Scientist: This site mixes exposed hydrophobic side chains with charged ones, so a binder has to cover the former without stranding the latter. The target is an alpha-amylase SusG-like C-terminal domain-containing protein from Hymenobacter.

Its sequence is: MHKLLLAEKRAYKQLLGARVGSAALRVGTPTAYSTANVCAFTKTAGSEQAFVVANVRNSTQAYPLPATLANTTWTYALTGGSFTLGTTLALPAYGYLVLKK

The starting minibinder is: QNYLELYDKLKDAVDAAASGKNPKEVKKSFKEIFQAFKKAVKENPDDKDLRKMLKAFLVIYAFFNFEDDDEEEAEEALLE

In silico complex, binder last:
């Protein structure tokens, strides 16, 4: 039995687990904010929101935040803790954030 | 299939899902992209960029509200 993707399976299970505490991540309505180099969307369920953003290139990307997201404070969905978005977001190659509030 | 092209298809699928377009077609696109990434990583196990690409894809895939059986199917496919 080949175990090549075991780490990816574990990461995926962790991502699915993060949805338990967030109606937005589970069932939120998506709105897309992607650029050519960054895949981005929000998910909204009532007053709850999530923001998922991923750099899809192999180089650092500066993502300009939409006005509705700029200068807002979120919680990291995977690890907890506070994160305040500025006006741009620097993402390393293939870097991502999963934020909720 | 070109790996950068796969990411472009992923962004298109996200945009289509957010637009409320044909959810059956959107679901098919996400599954095809997943299988293509999984195959590419299995065929190129030493390519660290492919592993990072797959992980970034899984972050997006986990949060697009597919059916519970689709999520279980994806988890099982990663075990193969």
């Amino acid at each position: 039995m080949h175990k090549l993707l075991l780490a990816e399976k574990r990461a995926y299970k962790q991502l699915l687990g993060a949805r338990v505490g967030s109606a937005a991540l589970r069932v939120g309505t998506p709105t897309a904010y992607s650029t050519a180099n960054v895949c981005a969307f929000t998910k909204t369920a009532g007053s709850e929101q999530a923001f998922v953003v991923a750099n899809v290139r192999n180089s650092t990307q500066a993502y300009p935040l939409p006005a509705t997201l700029a200068n807002t404070t979120w919680t990291y969905a995977l690890t907890g803790g506070s994160f305040t978005l500025g006006t741009t977001l620097a993402l390393p190659a293939y870097g991502y954030l999963v934020l909720k509030k | 299939q070109n790996y950068l092209e796969l990411y472009d298809k992923l962004k298109d699928a996200v945009d289509a899902a957010a637009s409320g377009k044909n959810p059956k077609e959107v679901k098919k696109s996400f599954k095809e992209i997943f299988q293509a990434f999984k195959k590419a990583v299995k065929e190129n196990p030493d390519d660290k960029d492919l592993r990072k690409m797959l992980k970034a894809f899984l972050v997006i895939y986990a949060f697009f509200n597919f059916e519970d059986d689709d999520e279980e199917e994806a988890e099982e496919a990663l075990l193969e």

Colleague: Every structure and outcome here is computed, with no experiment behind it. Mutations are always in the binder, and each candidate builds on, and is compared with, the running best.

Scientist: What about glutamate in place of Lys52, alanine in place of Leu54 and leucine in place of Phe63, all in helix 3?

Colleague: Predicted affinity is lower. Glu52 still touches target Tyr94, but Ala54 no longer reaches target Glu8, and Leu63 loses target Val98. Reduced packing may be responsible, though no mutation is isolated.

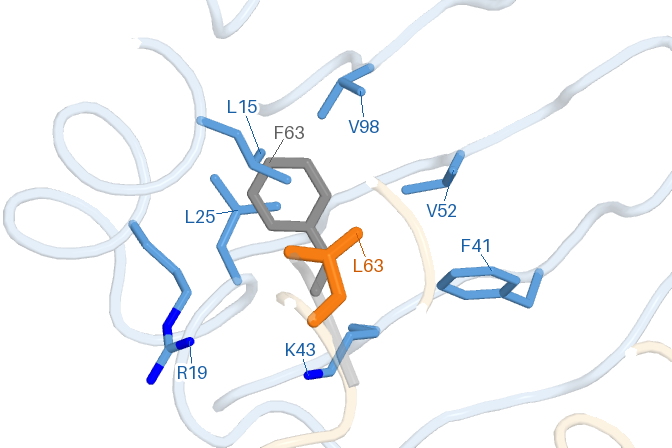
Leucine in place of Phe63 near target Leu15, Phe41 and Val98, with old side chains gray, new ones orange and target residues blue. Dashes in these pictures mark polar contacts in a single prediction; a bond that most other predictions lack is treated as absent in the text.

Scientist: And phenylalanine in place of Leu58, arginine in place of Val59 and asparagine in place of terminal Glu80?

Colleague: That ranks lower. Leu58 lies against target Glu8 and Tyr12, whereas phenylalanine only grazes the surface. Arg59 adds a hydrogen bond to target Tyr94's backbone but brings charge beside target Leu15, possibly a poor trade. Position 80 contributes little contact either way.

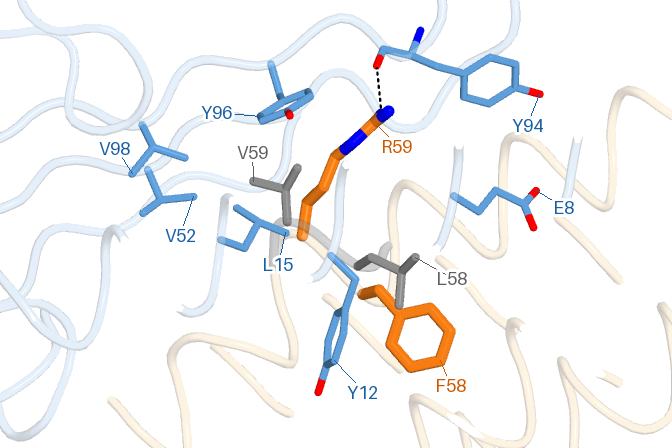
Arginine in place of Val59 and phenylalanine in place of Leu58, near target Tyr12, Leu15 and Tyr94.

Scientist: Leucine in place of Met53, with phenylalanine in place of Leu78 in helix 4?

Colleague: A predicted gain, so both carry forward. Leu53 keeps target Tyr94 and adds Val56. Phe78 keeps target Leu5, Lys9 and Tyr12 and adds Glu8. Both plausibly cover more surface, but their contributions aren't separated.

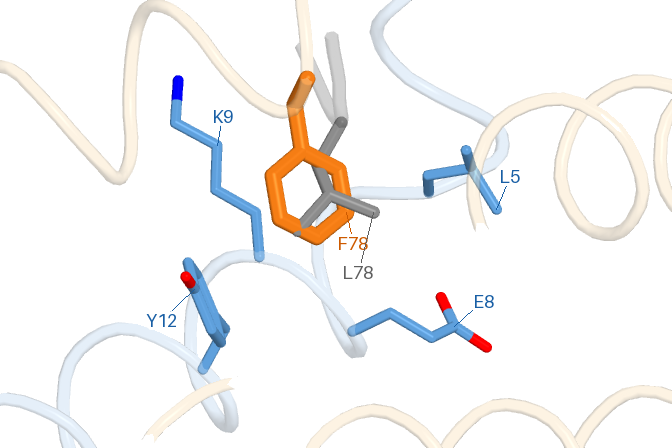
Phenylalanine in place of Leu78, beside target Leu5, Glu8, Lys9 and Tyr12.

Scientist: What does leucine in place of Phe63 do alone?

Colleague: It is predicted to diminish binding. Leucine stays among target Leu15, Leu25, Phe41 and Val52 but loses Arg19 and Val98. In this background, it may fill that hydrophobic pocket less well.

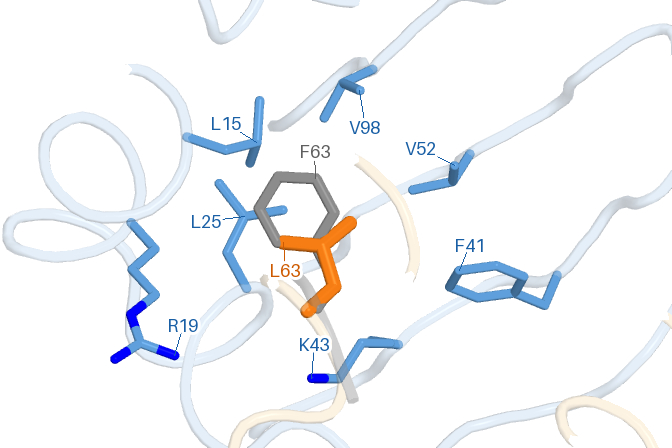
Leucine in place of Phe63, among target Leu15, Arg19, Leu25 and Val98.

Scientist: Tryptophan in place of Val41, in helix 2?

Colleague: A large predicted loss. Valine touches target Leu4 and Leu5, tryptophan only Leu5, and binder Arg51 loses its hydrogen bond to target Leu4's backbone. The bulky ring probably displaces its neighbors.

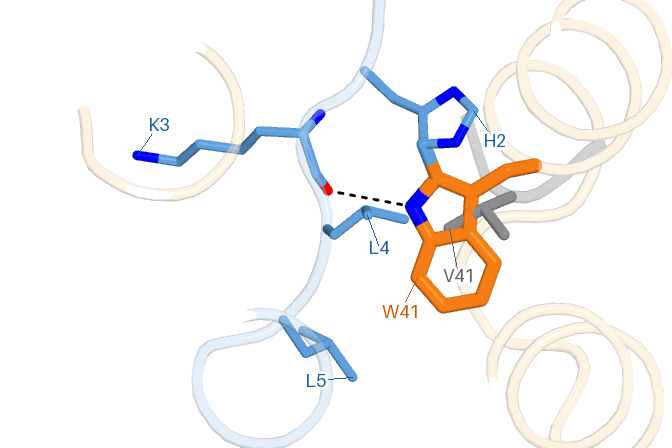
Tryptophan in place of Val41, near target Leu4 and Leu5.

Scientist: How about leucine in place of Glu75, in helix 4?

Colleague: It is a poorer predicted binder. Glutamate forms salt bridges with target Lys9 and Lys13. Leucine touches target Tyr12 instead, which apparently cannot repay the lost charge pairing.

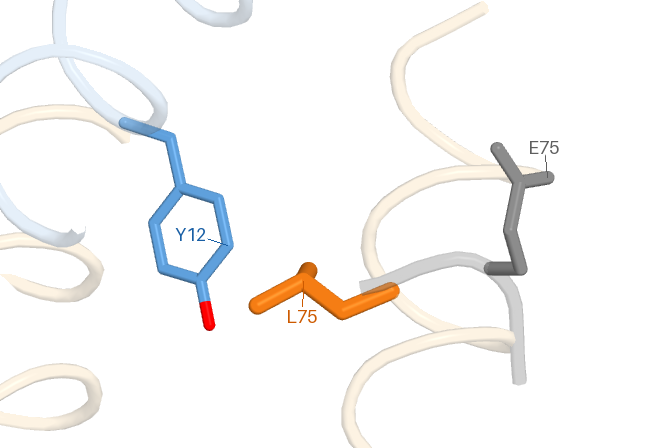
Leucine in place of Glu75 near target Tyr12, with the old binder overlaid on the new pose.

Scientist: Isoleucine in place of Leu53?

Colleague: Predicted affinity is lower. Isoleucine retains target Tyr94 but loses Val56. The residues are isomers, so branching closer to the backbone likely gives a less suitable shape.

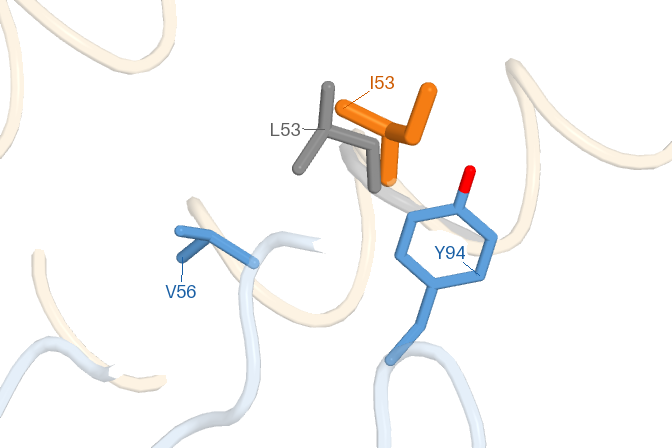
Isoleucine in place of Leu53, near target Val56 and Tyr94.

Scientist: Alanine in place of Leu4, in helix 1, with methionine in place of Phe78?

Colleague: The pair ranks lower. Binder position 4 only brushes target Arg57 either way, while Met78 gives up target Glu8. That suggests the ring's breadth helps, although the alanine could matter too.

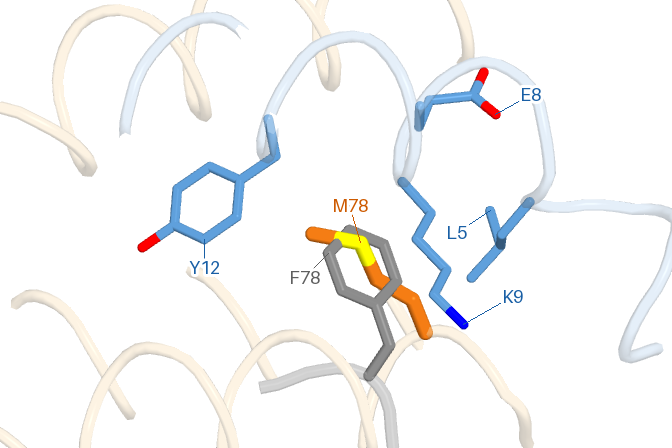
Methionine in place of Phe78, beside target Leu5, Glu8, Lys9 and Tyr12.

Scientist: Arginine in place of Lys11, methionine in place of Val14 and leucine in place of Phe63?

Colleague: Predicted affinity is essentially unchanged, and the running best stays. Arg11 adds a hydrogen bond to target Ser34's backbone, and Met14 adds target Cys39. These may offset Leu63 losing target Leu15, Arg19 and Phe41.

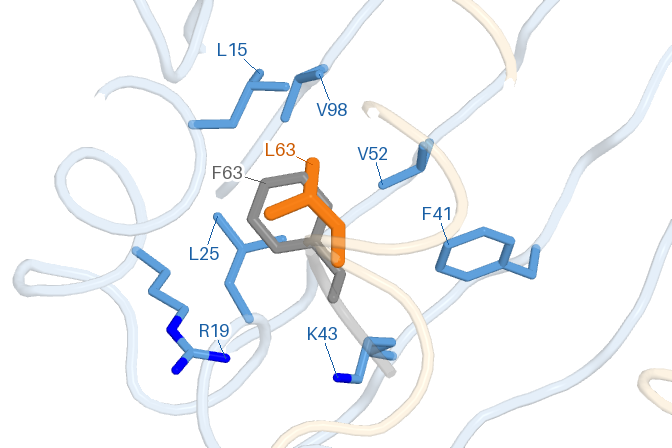
Leucine in place of Phe63, among target Leu15, Arg19, Leu25 and Phe41.

Scientist: Methionine in place of Val59, tryptophan in place of Phe63 and tryptophan in place of Asp70?

Colleague: This ranks far lower. Met59 adds target Ala11, and Trp63 keeps phenylalanine's partners, but Trp70 gives up a salt bridge with target Arg19. Binder Val41 also leaves target Leu4 and Leu5, so the combined bulk may unseat the binder.

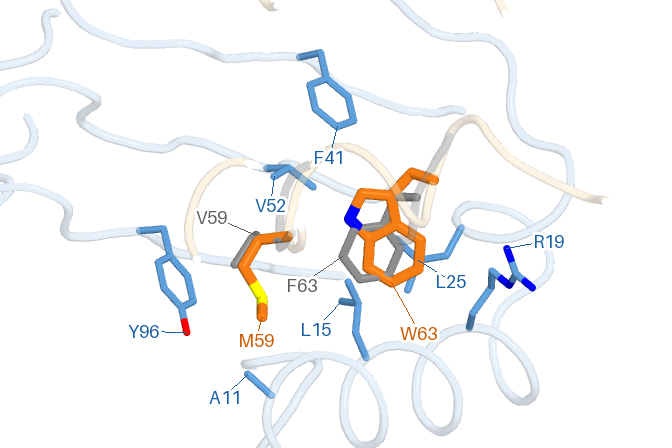
Tryptophan in place of Phe63 and methionine in place of Val59, near target Ala11, Leu15 and Phe41.

Scientist: Glutamate in place of Tyr7, isoleucine in place of Ala18 and valine in place of Ala74?

Colleague: They are predicted to boost binding, and all enter the running best. Tyr7 hydrogen-bonds to the backbone of target Thr35 and Val38. Glu7 instead forms a salt bridge with target Arg57, as binder Asp8 now does, and hydrogen-bonds to target Tyr94. Ile18 trades target Thr31 for Phe41, and Val74 adds target Tyr12. Charge pairing and hydrophobic coverage could both contribute.

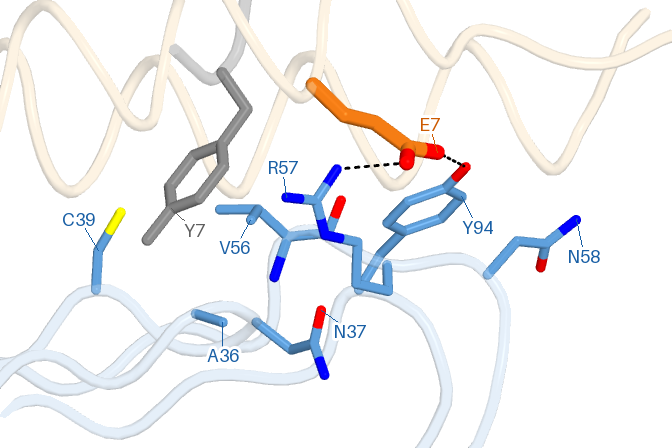
Glutamate in place of Tyr7, near target Val56, Arg57 and Tyr94.

Scientist: And leucine in place of Phe63 in this background?

Colleague: Now it is a better predicted binder, and Leu63 is kept. It loses target Arg19 and Val98 but reaches Phe41, which phenylalanine here misses. Binder Asp15 also gains a hydrogen bond to target Ser34. Since the same mutation ranks lower earlier, the preferred size seems to depend on how the surrounding binder sits.

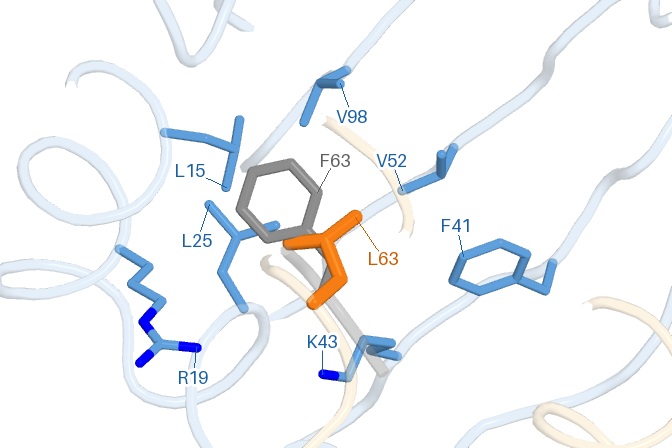
Leucine in place of Phe63, among target Leu15, Leu25, Phe41 and Val52.

Scientist: Serine in place of Leu79, near the binder's end?

Colleague: It ranks about level and isn't adopted. Leucine rests on target His2, which serine scarcely reaches, so this peripheral contact appears dispensable.

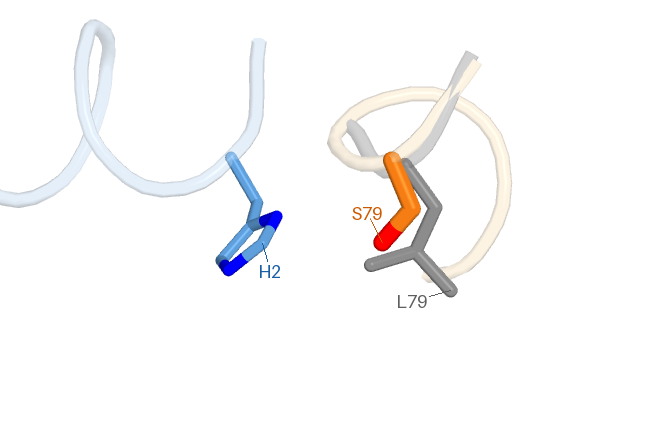
Serine in place of Leu79, near target His2.

Scientist: Tyrosine in place of Asp8, lysine in place of Arg51 and arginine in place of Ala56?

Colleague: Predicted affinity is much lower. Tyr8 forfeits the salt bridge with target Arg57. Lys51 keeps neither arginine's bond to target Leu4's backbone nor its salt bridge with target Glu8. Arg56 takes over that bridge, apparently without compensating. Even a swap that preserves charge can lose contacts.

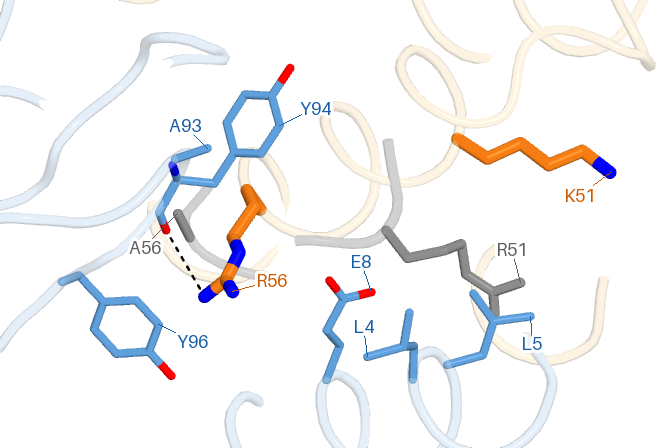
Arginine in place of Ala56 and lysine in place of Arg51, near target Leu4, Glu8 and Tyr94.

Scientist: Lysine in place of Glu7, serine in place of Lys38 and phenylalanine in place of Leu63?

Colleague: The predicted loss is large. Lys7 puts positive charge beside target Arg57, and binder Asp8 loses its bridge there too. Ser38 largely withdraws from target Met1 and Leu5, while Phe63 trades target Phe41 for Arg19 and Val98. Repulsion is a plausible cause, but isn't isolated.

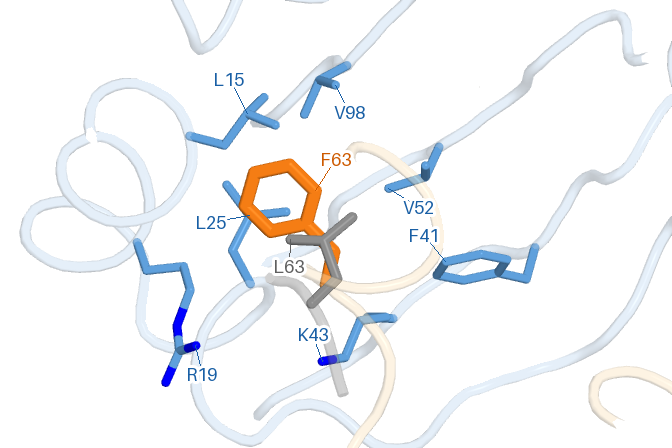
Phenylalanine in place of Leu63, among target Arg19, Phe41 and Val98.

Scientist: Methionine in place of Val14, with alanine in place of helix 3's Asp49?

Colleague: Together they are predicted to diminish binding. Met14 keeps target Cys39 and adds Val56, but Ala49 loses aspartate's hydrogen bond to target Asn58 and most contact with Tyr94.

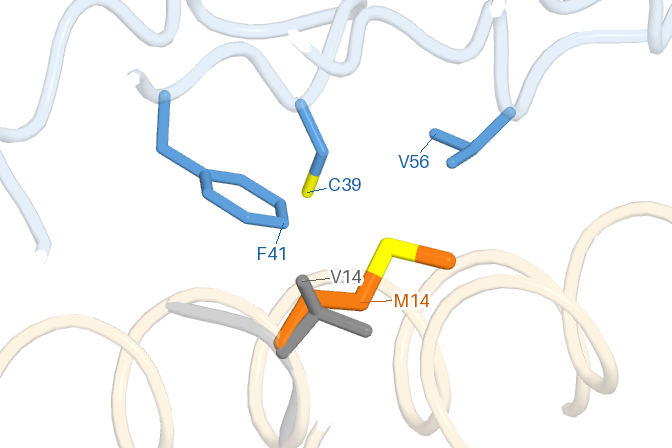
Methionine in place of Val14, near target Cys39, Phe41 and Val56.

Scientist: Arginine in place of Val14, with isoleucine in place of Leu58?

Colleague: That is a far poorer predicted binder. Arg14 hydrogen-bonds to target Thr35's backbone, while binder Lys11 loses that bond and binder Asp15 loses target Ser34. Arginine may crowd them out. Ile58 retains target Glu8 and Tyr12, so its contacts explain nothing.

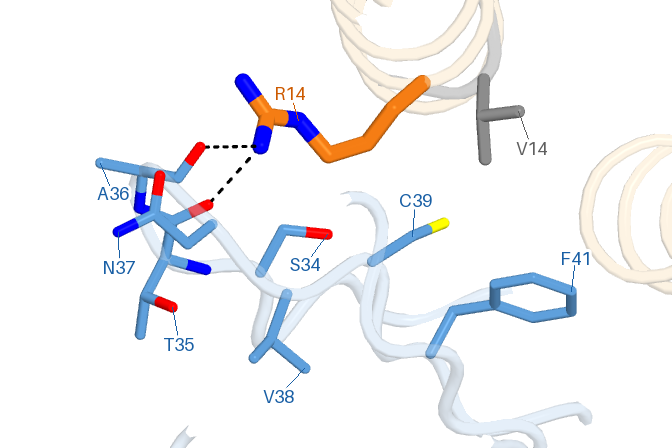
Arginine in place of Val14, near target Ser34, Thr35 and Cys39.

Scientist: And alanine in place of Asp49 alone?

Colleague: It ranks lower. Alanine cannot hydrogen-bond to target Asn58 and hardly reaches Tyr94. This mutation could therefore account for the predicted loss when paired with Met14.

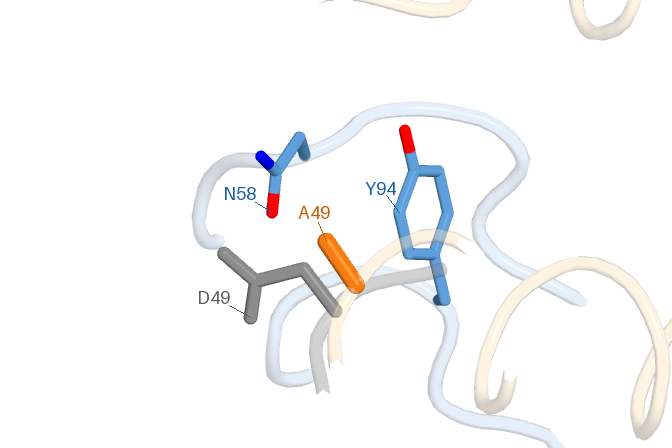
Alanine in place of Asp49, near target Asn58 and Tyr94.

Scientist: Which design comes out best overall?

Colleague: The one carrying Glu7, Ile18, Leu53, Leu63, Val74 and Phe78. It ranks far higher than the start, with a confidently predicted interface.

Its sequence is: QNYLELEDKLKDAVDAAISGKNPKEVKKSFKEIFQAFKKAVKENPDDKDLRKLLKAFLVIYALFNFEDDDEEEVEEAFLE

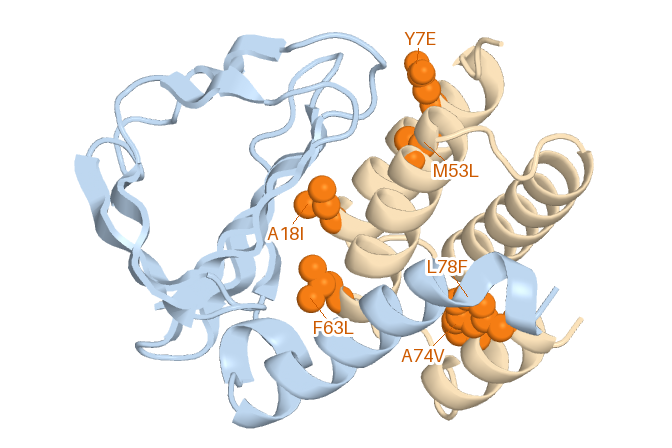
The final complex, with the target pale blue, the binder pale orange and side chains changed from the start as orange spheres.

Scientist: So what does this target want from a binder?

Colleague: The predictions favor fitted hydrophobic side chains bordered by matched polar ones. Binder position 63 fills the pocket around target Leu15, Leu25, Phe41 and Val52, with leucine preferred in the final setting. Binder Val41, Leu58 and Phe78 cover the target helix around Leu5 and Tyr12, and leucine suits position 53 beside target Tyr94.

For polar contacts, they favor acids at binder positions 7 and 8 facing target Arg57, Glu75 facing target Lys13, Asp49 bonding to target Asn58, and Arg51 pairing with target Glu8. They disfavor tryptophan at 41, isoleucine at 53 and removing the acids at 49 or 75. Positive charge at 7 or 14 also looks unfavorable, though that evidence comes only from combined mutations.